Side-chain chemistry at a nanobody interface with a bacterial nucleotidyltransferase domain

A surface that sets nonpolar helical side chains beside a cluster of carboxylates poses a double problem, since a binder must cover the former while compensating the latter for any water it displaces. Such a site was studied here on a bacterial polymerase beta nucleotidyltransferase domain-containing protein, with a nanobody as the binder. All structures and binding effects were computed rather than measured, and may be mistaken.

The target sequence was: MERRIAQALEPRDEVLEAYLFGSQATGAAQAHSDIDIAVYVDEARLVQSGYGYAAELAAHLMGALGTNEIDVVLLNRAPPVLYHRVLRDGRRILARDLRATTTREGYALSRYCDFLPQLSKMHAARRAAGSRAR

The starting nanobody was: EVQLVESGGGLVQPGGSLTLSCAASGSTSSIRLTAWYRQAPGKKRELVAGIPSDGGTFYMDSVKGRFTISRDNAKNSVYLQMNSLRAEDTAVYYCAAGLNERFVRESGFDYWGQGTLVTVSS

Structure prediction before any mutation:
């Protein structure tokens, strides 16, 4: 799986690094698990900016991988908690310039640490609300 | 809460054209992404095209150059112009709306229409 994703991303030179994430260590990936892919991109190379790029990349990967349960996260715009989750639980599958990539990863950790007081508050509220459906 | 209503489906000959409409009502300002999915008989539903709130557009490879998605914000409507239709385009077409533009996967859309049938047959 990881090699197929990396191969599909390799020609996309706007993609600076990519990660496979999501899928807890449950082993449910074959039946109905989504494939979560995070990318950090050179926004100056994009034909269209913002969220349209992530969606276009997801559509491309759906064709290449033969599943509609693909989600692409654009790390350039991700909230600190999501970016940290990608780094904590994910696996880097592509990096064009490792020194630049690890610099961005370090910055993402710094943003997450600055967010920690708010995250603790959100965890307490989520625990109090339980598994309430939305 | 958002409701989506598709229209414009029908029977058309190969090479013909159709325009599908997706009218949104309710809390439409919360929509960050609108997309079209389609499901052919005996197949999985597949993403066709989408339009994020920022105006960017994307298409599955097989419809690029033939299909165009557009939005009219005054009418809270999204359109799919389908040209050069082929038999393999025969499907029920579904409009879907997401509150988070990051989620284009099928299960990530929050609201779905009932679908409109497009049949391409000679």
């Amino acid at each position: 799986m990881e090699r197929r994703i990396a191969q599909a991303l390799e020609p996309r030179d706007e993609v600076l690094e990519a990660y496979l994430f999501g899928s807890q260590a449950t082993g449910a990936a074959q039946a109905h698990s989504d494939i979560d892919i995070a990318v950090y991109v050179d926004e100056a190379r994009l034909v269209q900016s913002g969220y349209g790029y992530a969606a276009e990349l997801a559509a491309h990967l759906m064709g290449a991988l033969g599943t509609n349960e693909i989600d692409v996260v654009l790390l350039n715009r991700a909230p600190p908690v999501l970016y940290h989750r990608v780094l904590r639980d994910g696996r880097r599958i592509l990096a064009r310039d490792l020194r630049a990539t690890t610099t961005r990863e370090g910055y993402a950790l710094s943003r997450y640490c600055d967010f920690l007081p708010q995250l603790s508050k959100m965890h307490a509220a989520r625990r109090a609300a339980g598994s309430r459906a939305r | 809460e958002v409701q989506l209503v598709e229209s414009g489906g029908g029977l058309v000959q190969p090479g013909g054209s159709l325009t599908l409409s997706c009218a949104a009502s309710g809390s439409t300002s919360s929509i960050r992404l609108t997309a079209w999915y389609r499901q052919a008989p005996g197949k999985k539903r597949e993403l066709v095209a989408g339009i994020p709130s920022d105006g960017g557009t994307f298409y599955m490879d097989s419809v690029k150059g033939r299909f165009t998605i557009s939005r009219d914000n005054a009418k809270n409507s999204v359109y799919l112009q389908m040209n050069s239709l082929r038999a393999e385009d025969t499907a029920v077409y579904y409009c879907a709306a997401g509150l988070n533009e990051r989620f284009v996967r099928e299960s990530g859309f929050d609201y779905w229409g009932q679908g409109t049938l497009v049949t391409v047959s000679s």

Residues were numbered sequentially along each chain, without an antibody numbering scheme. Each variant carried mutations in the template, the best nanobody at that point.

In the model, R102V appeared to leave the nanobody worse at binding. Arg102, in CDR3, had only grazed target Val72, and the valine variant could not be placed reliably. So marginal a contact did not explain the loss.

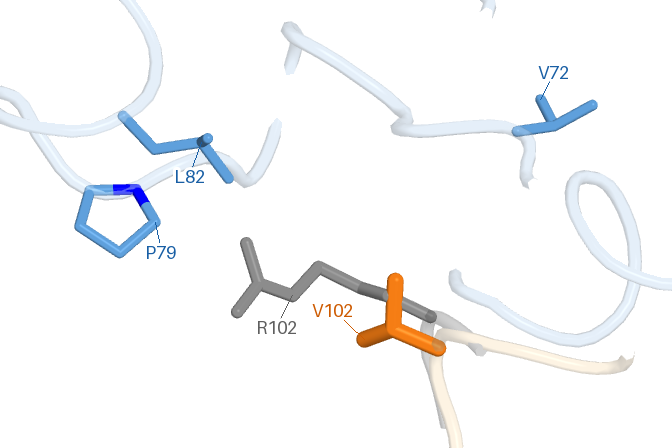
R102V is shown with target Val72, Pro79 and Leu82, the old side chain in gray, the new in orange and target residues in blue. Dashes in these pictures mark polar contacts in a single prediction; some don't hold up in repeat predictions, and the text doesn't count them.

For E101F with E106H, both in CDR3, weaker binding was computed. Glu101 had rested against target Tyr51, while Glu106 had made a main-chain hydrogen bond with target Asn68 and lain near the like charge of target Glu69. No dependable arrangement emerged for the variant, and neither mutation could be blamed alone.

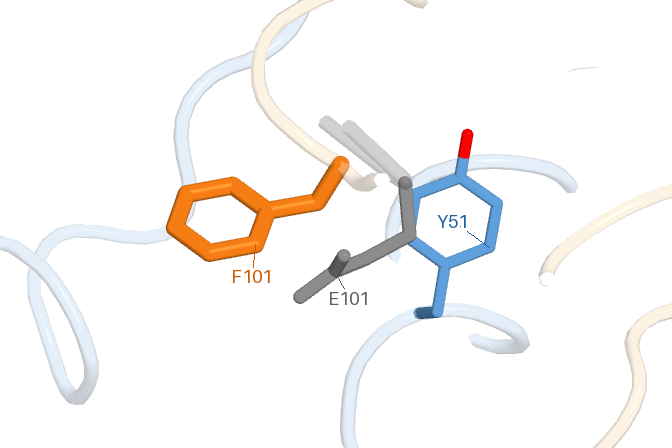
E101F is shown with target Tyr51.

The mutant combining E101D and S107Y was expected to bind less avidly than the template. Besides shortening the side chain against target Tyr51, it replaced CDR3 Ser107, which had hydrogen-bonded to target Glu69. Tyrosine may have been too bulky for that role, although the mutations were not separated and the new contacts were uncertain.

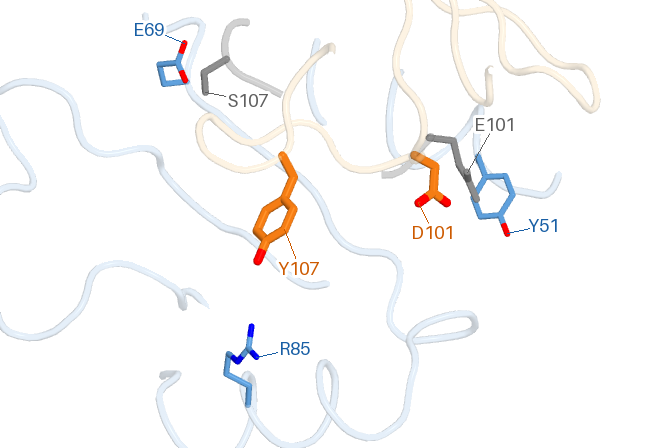
S107Y and E101D are laid onto the template's pose, with target Tyr51, Glu69 and Arg85.

When E106D was introduced, predicted binding declined, so the starting design remained the template. Aspartate kept the negative charge that had lain near target Glu69 but held it closer to the main chain, possibly disturbing the hydrogen bond with target Asn68. The model offered no firm geometry to confirm this.

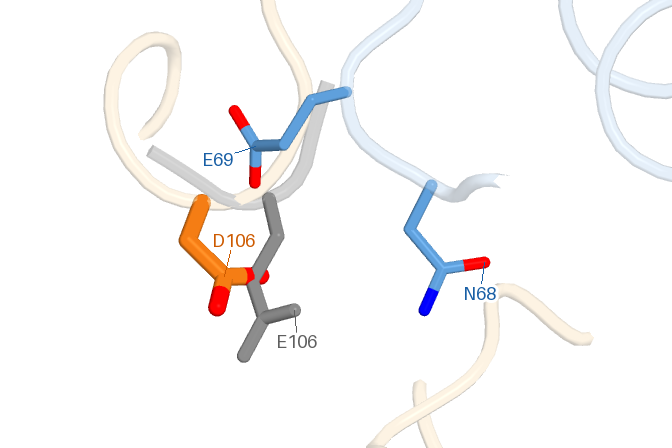
E106D is laid onto the template's pose, with target Asn68 and Glu69.

With Y59F and E101P, the modelled association seemed to improve, and this variant became the template. In CDR2, Phe59 brushed target Ala59 as lightly as tyrosine had, and Pro101 retained the packing against target Tyr51. Proline may have stiffened CDR3 while offering that ring an uncharged neighbour, but removal of the hydroxyl at position 59 could also have contributed.

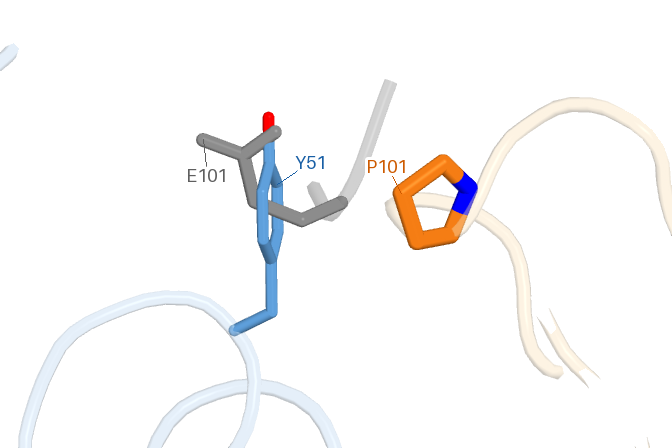
E101P is shown with target Tyr51.

F59T appeared, in the model, to make the nanobody a far poorer binder. Phe59 had scarcely reached target Ala59, yet the threonine variant found no well-defined position on the target. The contacts did not account for this; the ring perhaps supported the nanobody's own structure around CDR2.

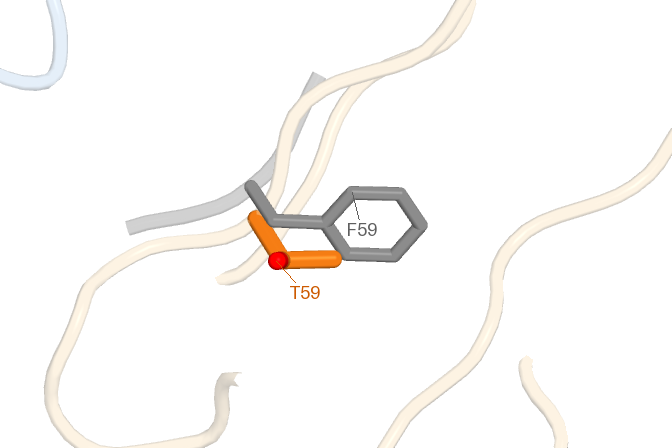
F59T is shown with no target residue close enough to be drawn.

Much weaker binding was computed for V104I with R105H, both in CDR3. Val104 had lain against target Ala55, and Arg105 had formed salt bridges with target Asp34, Glu69 and Asp71. Neither replacement could be located with confidence. Histidine, shorter and mostly neutral, was probably a poor partner for these carboxylates, though the larger isoleucine may have added to the cost.

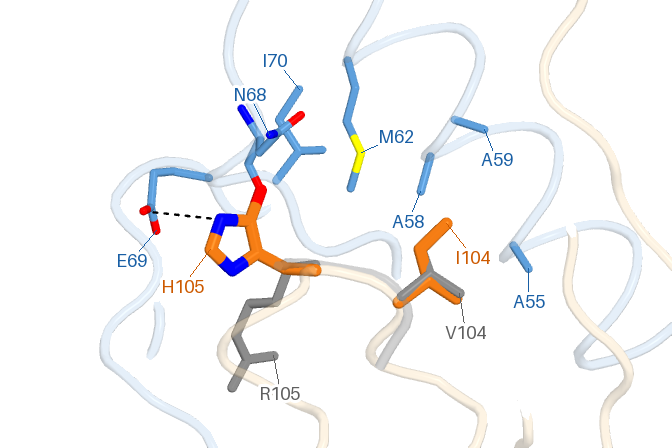
R105H and V104I are shown with target Ala55, Ala58, Ala59, Met62, Asn68, Glu69 and Ile70.

The mutant carrying P101M and R105Q was predicted to bind far less avidly than the template. It exchanged the rigid ring beside target Tyr51 for a flexible chain, and the cation at the acidic cluster for a neutral amide. Either change could have mattered, and the bound geometry was unresolved.

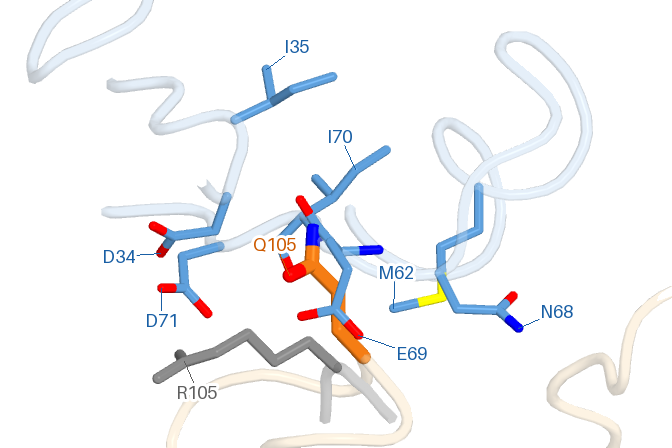
R105Q is laid onto the template's pose, with target Asp34, Ile35, Met62, Asn68, Glu69, Ile70 and Asp71.

On introduction of F59V and E106Q, computed binding fell sharply. Glu106 had hydrogen-bonded to target Asn68, and whether glutamine did so could not be established. Removing a charge near target Glu69 seemed unlikely to harm, whereas loss of the ring at position 59 recalled F59T and was the more plausible, though unproven, cause.

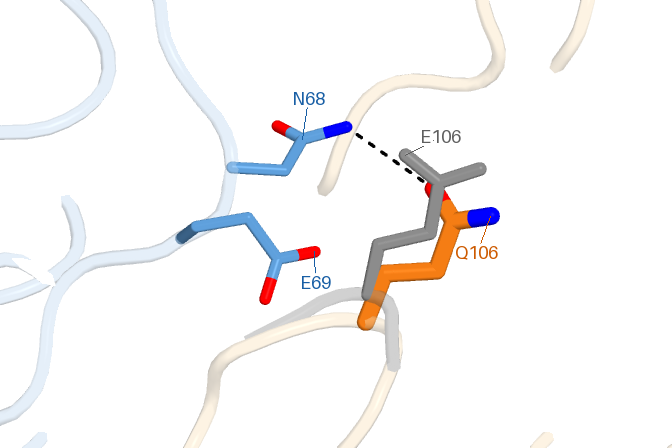
E106Q is shown with target Asn68 and Glu69.

With F59Y and R102A, the predicted association deteriorated greatly. Tyr59 kept the faint contact with target Ala59, and Ala102 lay against target Tyr51, as Arg102 did in this template. Elsewhere, framework Lys64 lost its packing against target Glu56. The result echoed R102V, but the restored hydroxyl may have shared responsibility.

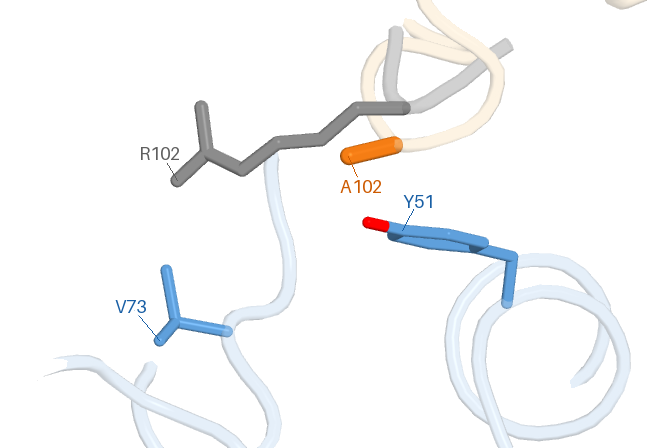
R102A is shown with target Tyr51 and Val73.

In the model, R105T alone left the nanobody far worse at binding. The salt bridges to target Asp34, Glu69 and Asp71 gave way to no trustworthy arrangement. This variant isolated the importance of Arg105, suggesting that the acidic cluster needed a long, positively charged partner.

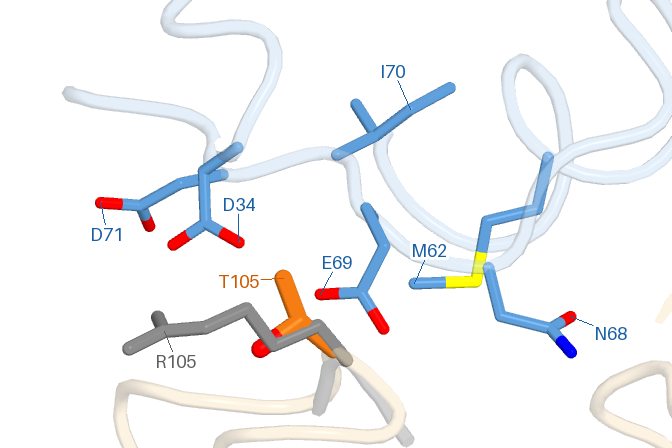
R105T is shown with target Asp34, Met62, Asn68, Glu69, Ile70 and Asp71.

For R105Y, the computation gave much weaker binding. Arginine had supplied both charge and packing against target Glu69 and Asp71, whereas tyrosine could not be positioned convincingly. Bulk and a hydroxyl group were apparently no substitute for the guanidinium.

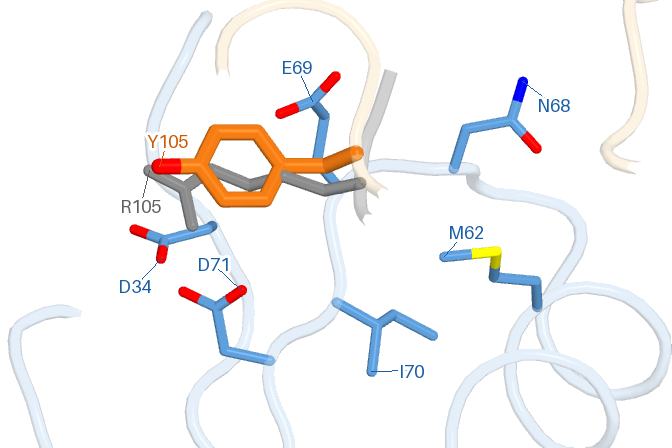
R105Y is laid onto the template's pose, with target Asp34, Met62, Asn68, Glu69, Ile70 and Asp71.

The mutant bearing P101W and F103A was expected to bind less avidly, and the template was retained. Trp101 kept the packing against target Tyr51 and added a backbone hydrogen bond to it. However, Ala103 in CDR3 hardly reached target Asp71, against which Phe103 had packed, and CDR2 Thr57 lost its backbone hydrogen bond to target Gln48. These losses presumably outweighed any gain.

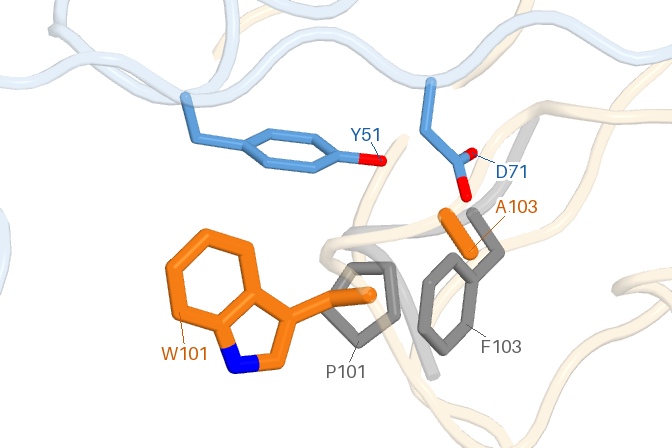
P101W and F103A are shown with target Tyr51 and Asp71.

When P52F and G56S were introduced into CDR2, predicted binding improved, and both were carried forward. Pro52 had made no consistent contact, but Phe52 settled against target Tyr51, Gly52 and Ala55, where the two small residues probably left room for a ring on the helix. Ser56, like the glycine before it, only skimmed target Gln48 and Gly52. The new packing offered an explanation, although neither mutation was tested alone.

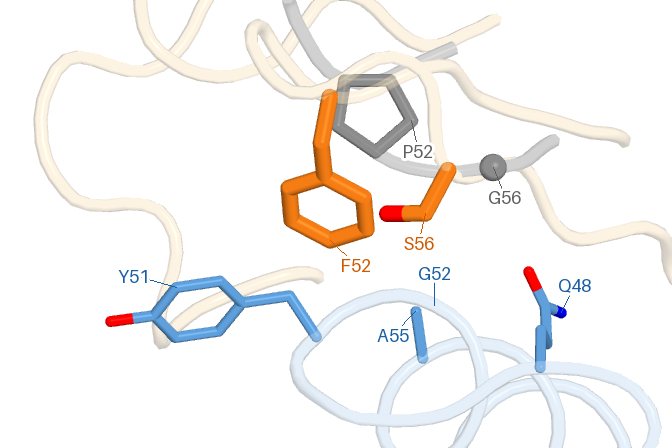
P52F and G56S are shown with target Gln48, Tyr51, Gly52 and Ala55.

With E106H, the modelled association seemed to strengthen, and the mutation was kept. His106 preserved the main-chain hydrogen bond with target Asn68 and packed against that residue, in place of a further hydrogen bond made by glutamate. The like charge beside target Glu69 disappeared, and the nanobody's Arg105 gained packing against target Asp34. Relief of repulsion was a plausible cause. The earlier loss with E106H may therefore have reflected the accompanying E101F or the different template.

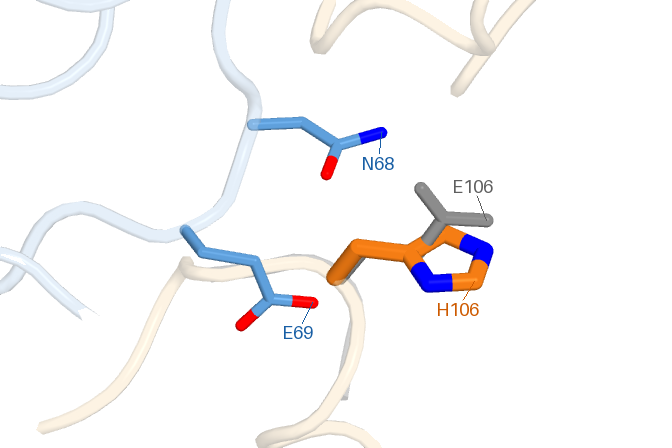
E106H is shown with target Asn68 and Glu69.

The best design combined P52F, G56S, Y59F, E101P and E106H, and was predicted to bind far better than the start, with a confidently modelled interface.

Its sequence was: EVQLVESGGGLVQPGGSLTLSCAASGSTSSIRLTAWYRQAPGKKRELVAGIFSDGSTFFMDSVKGRFTISRDNAKNSVYLQMNSLRAEDTAVYYCAAGLNPRFVRHSGFDYWGQGTLVTVSS

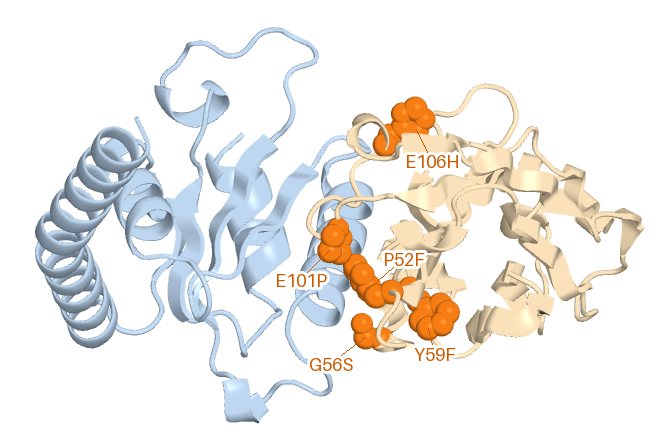
The final complex is shown with the target in pale blue, the nanobody in pale orange and side chains that differ from the start as orange spheres.

Taken together, the predictions favored a CDR3 that met the target's acidic cluster with Arg105, flanked by aromatic Phe103, largely neutral His106 and small, hydrogen-bonding Ser107. Over the target helix they favored a design with nonpolar cover, supplied by Phe52, Phe58, Pro101, Val104 and framework Leu47, with Arg102 also against target Tyr51. Other framework contacts, never varied, completed the interface: Tyr37 and Arg45 met target Asn68, Asp61 hydrogen-bonded to target His60, and Lys64 paired with target Glu56. The clearest predicted liabilities, each isolated by a single mutation, were replacing Arg105 with a neutral residue, exchanging Arg102 for valine, trading the aromatic ring at position 59 for threonine, and keeping a carboxylate at position 106 beside target Glu69.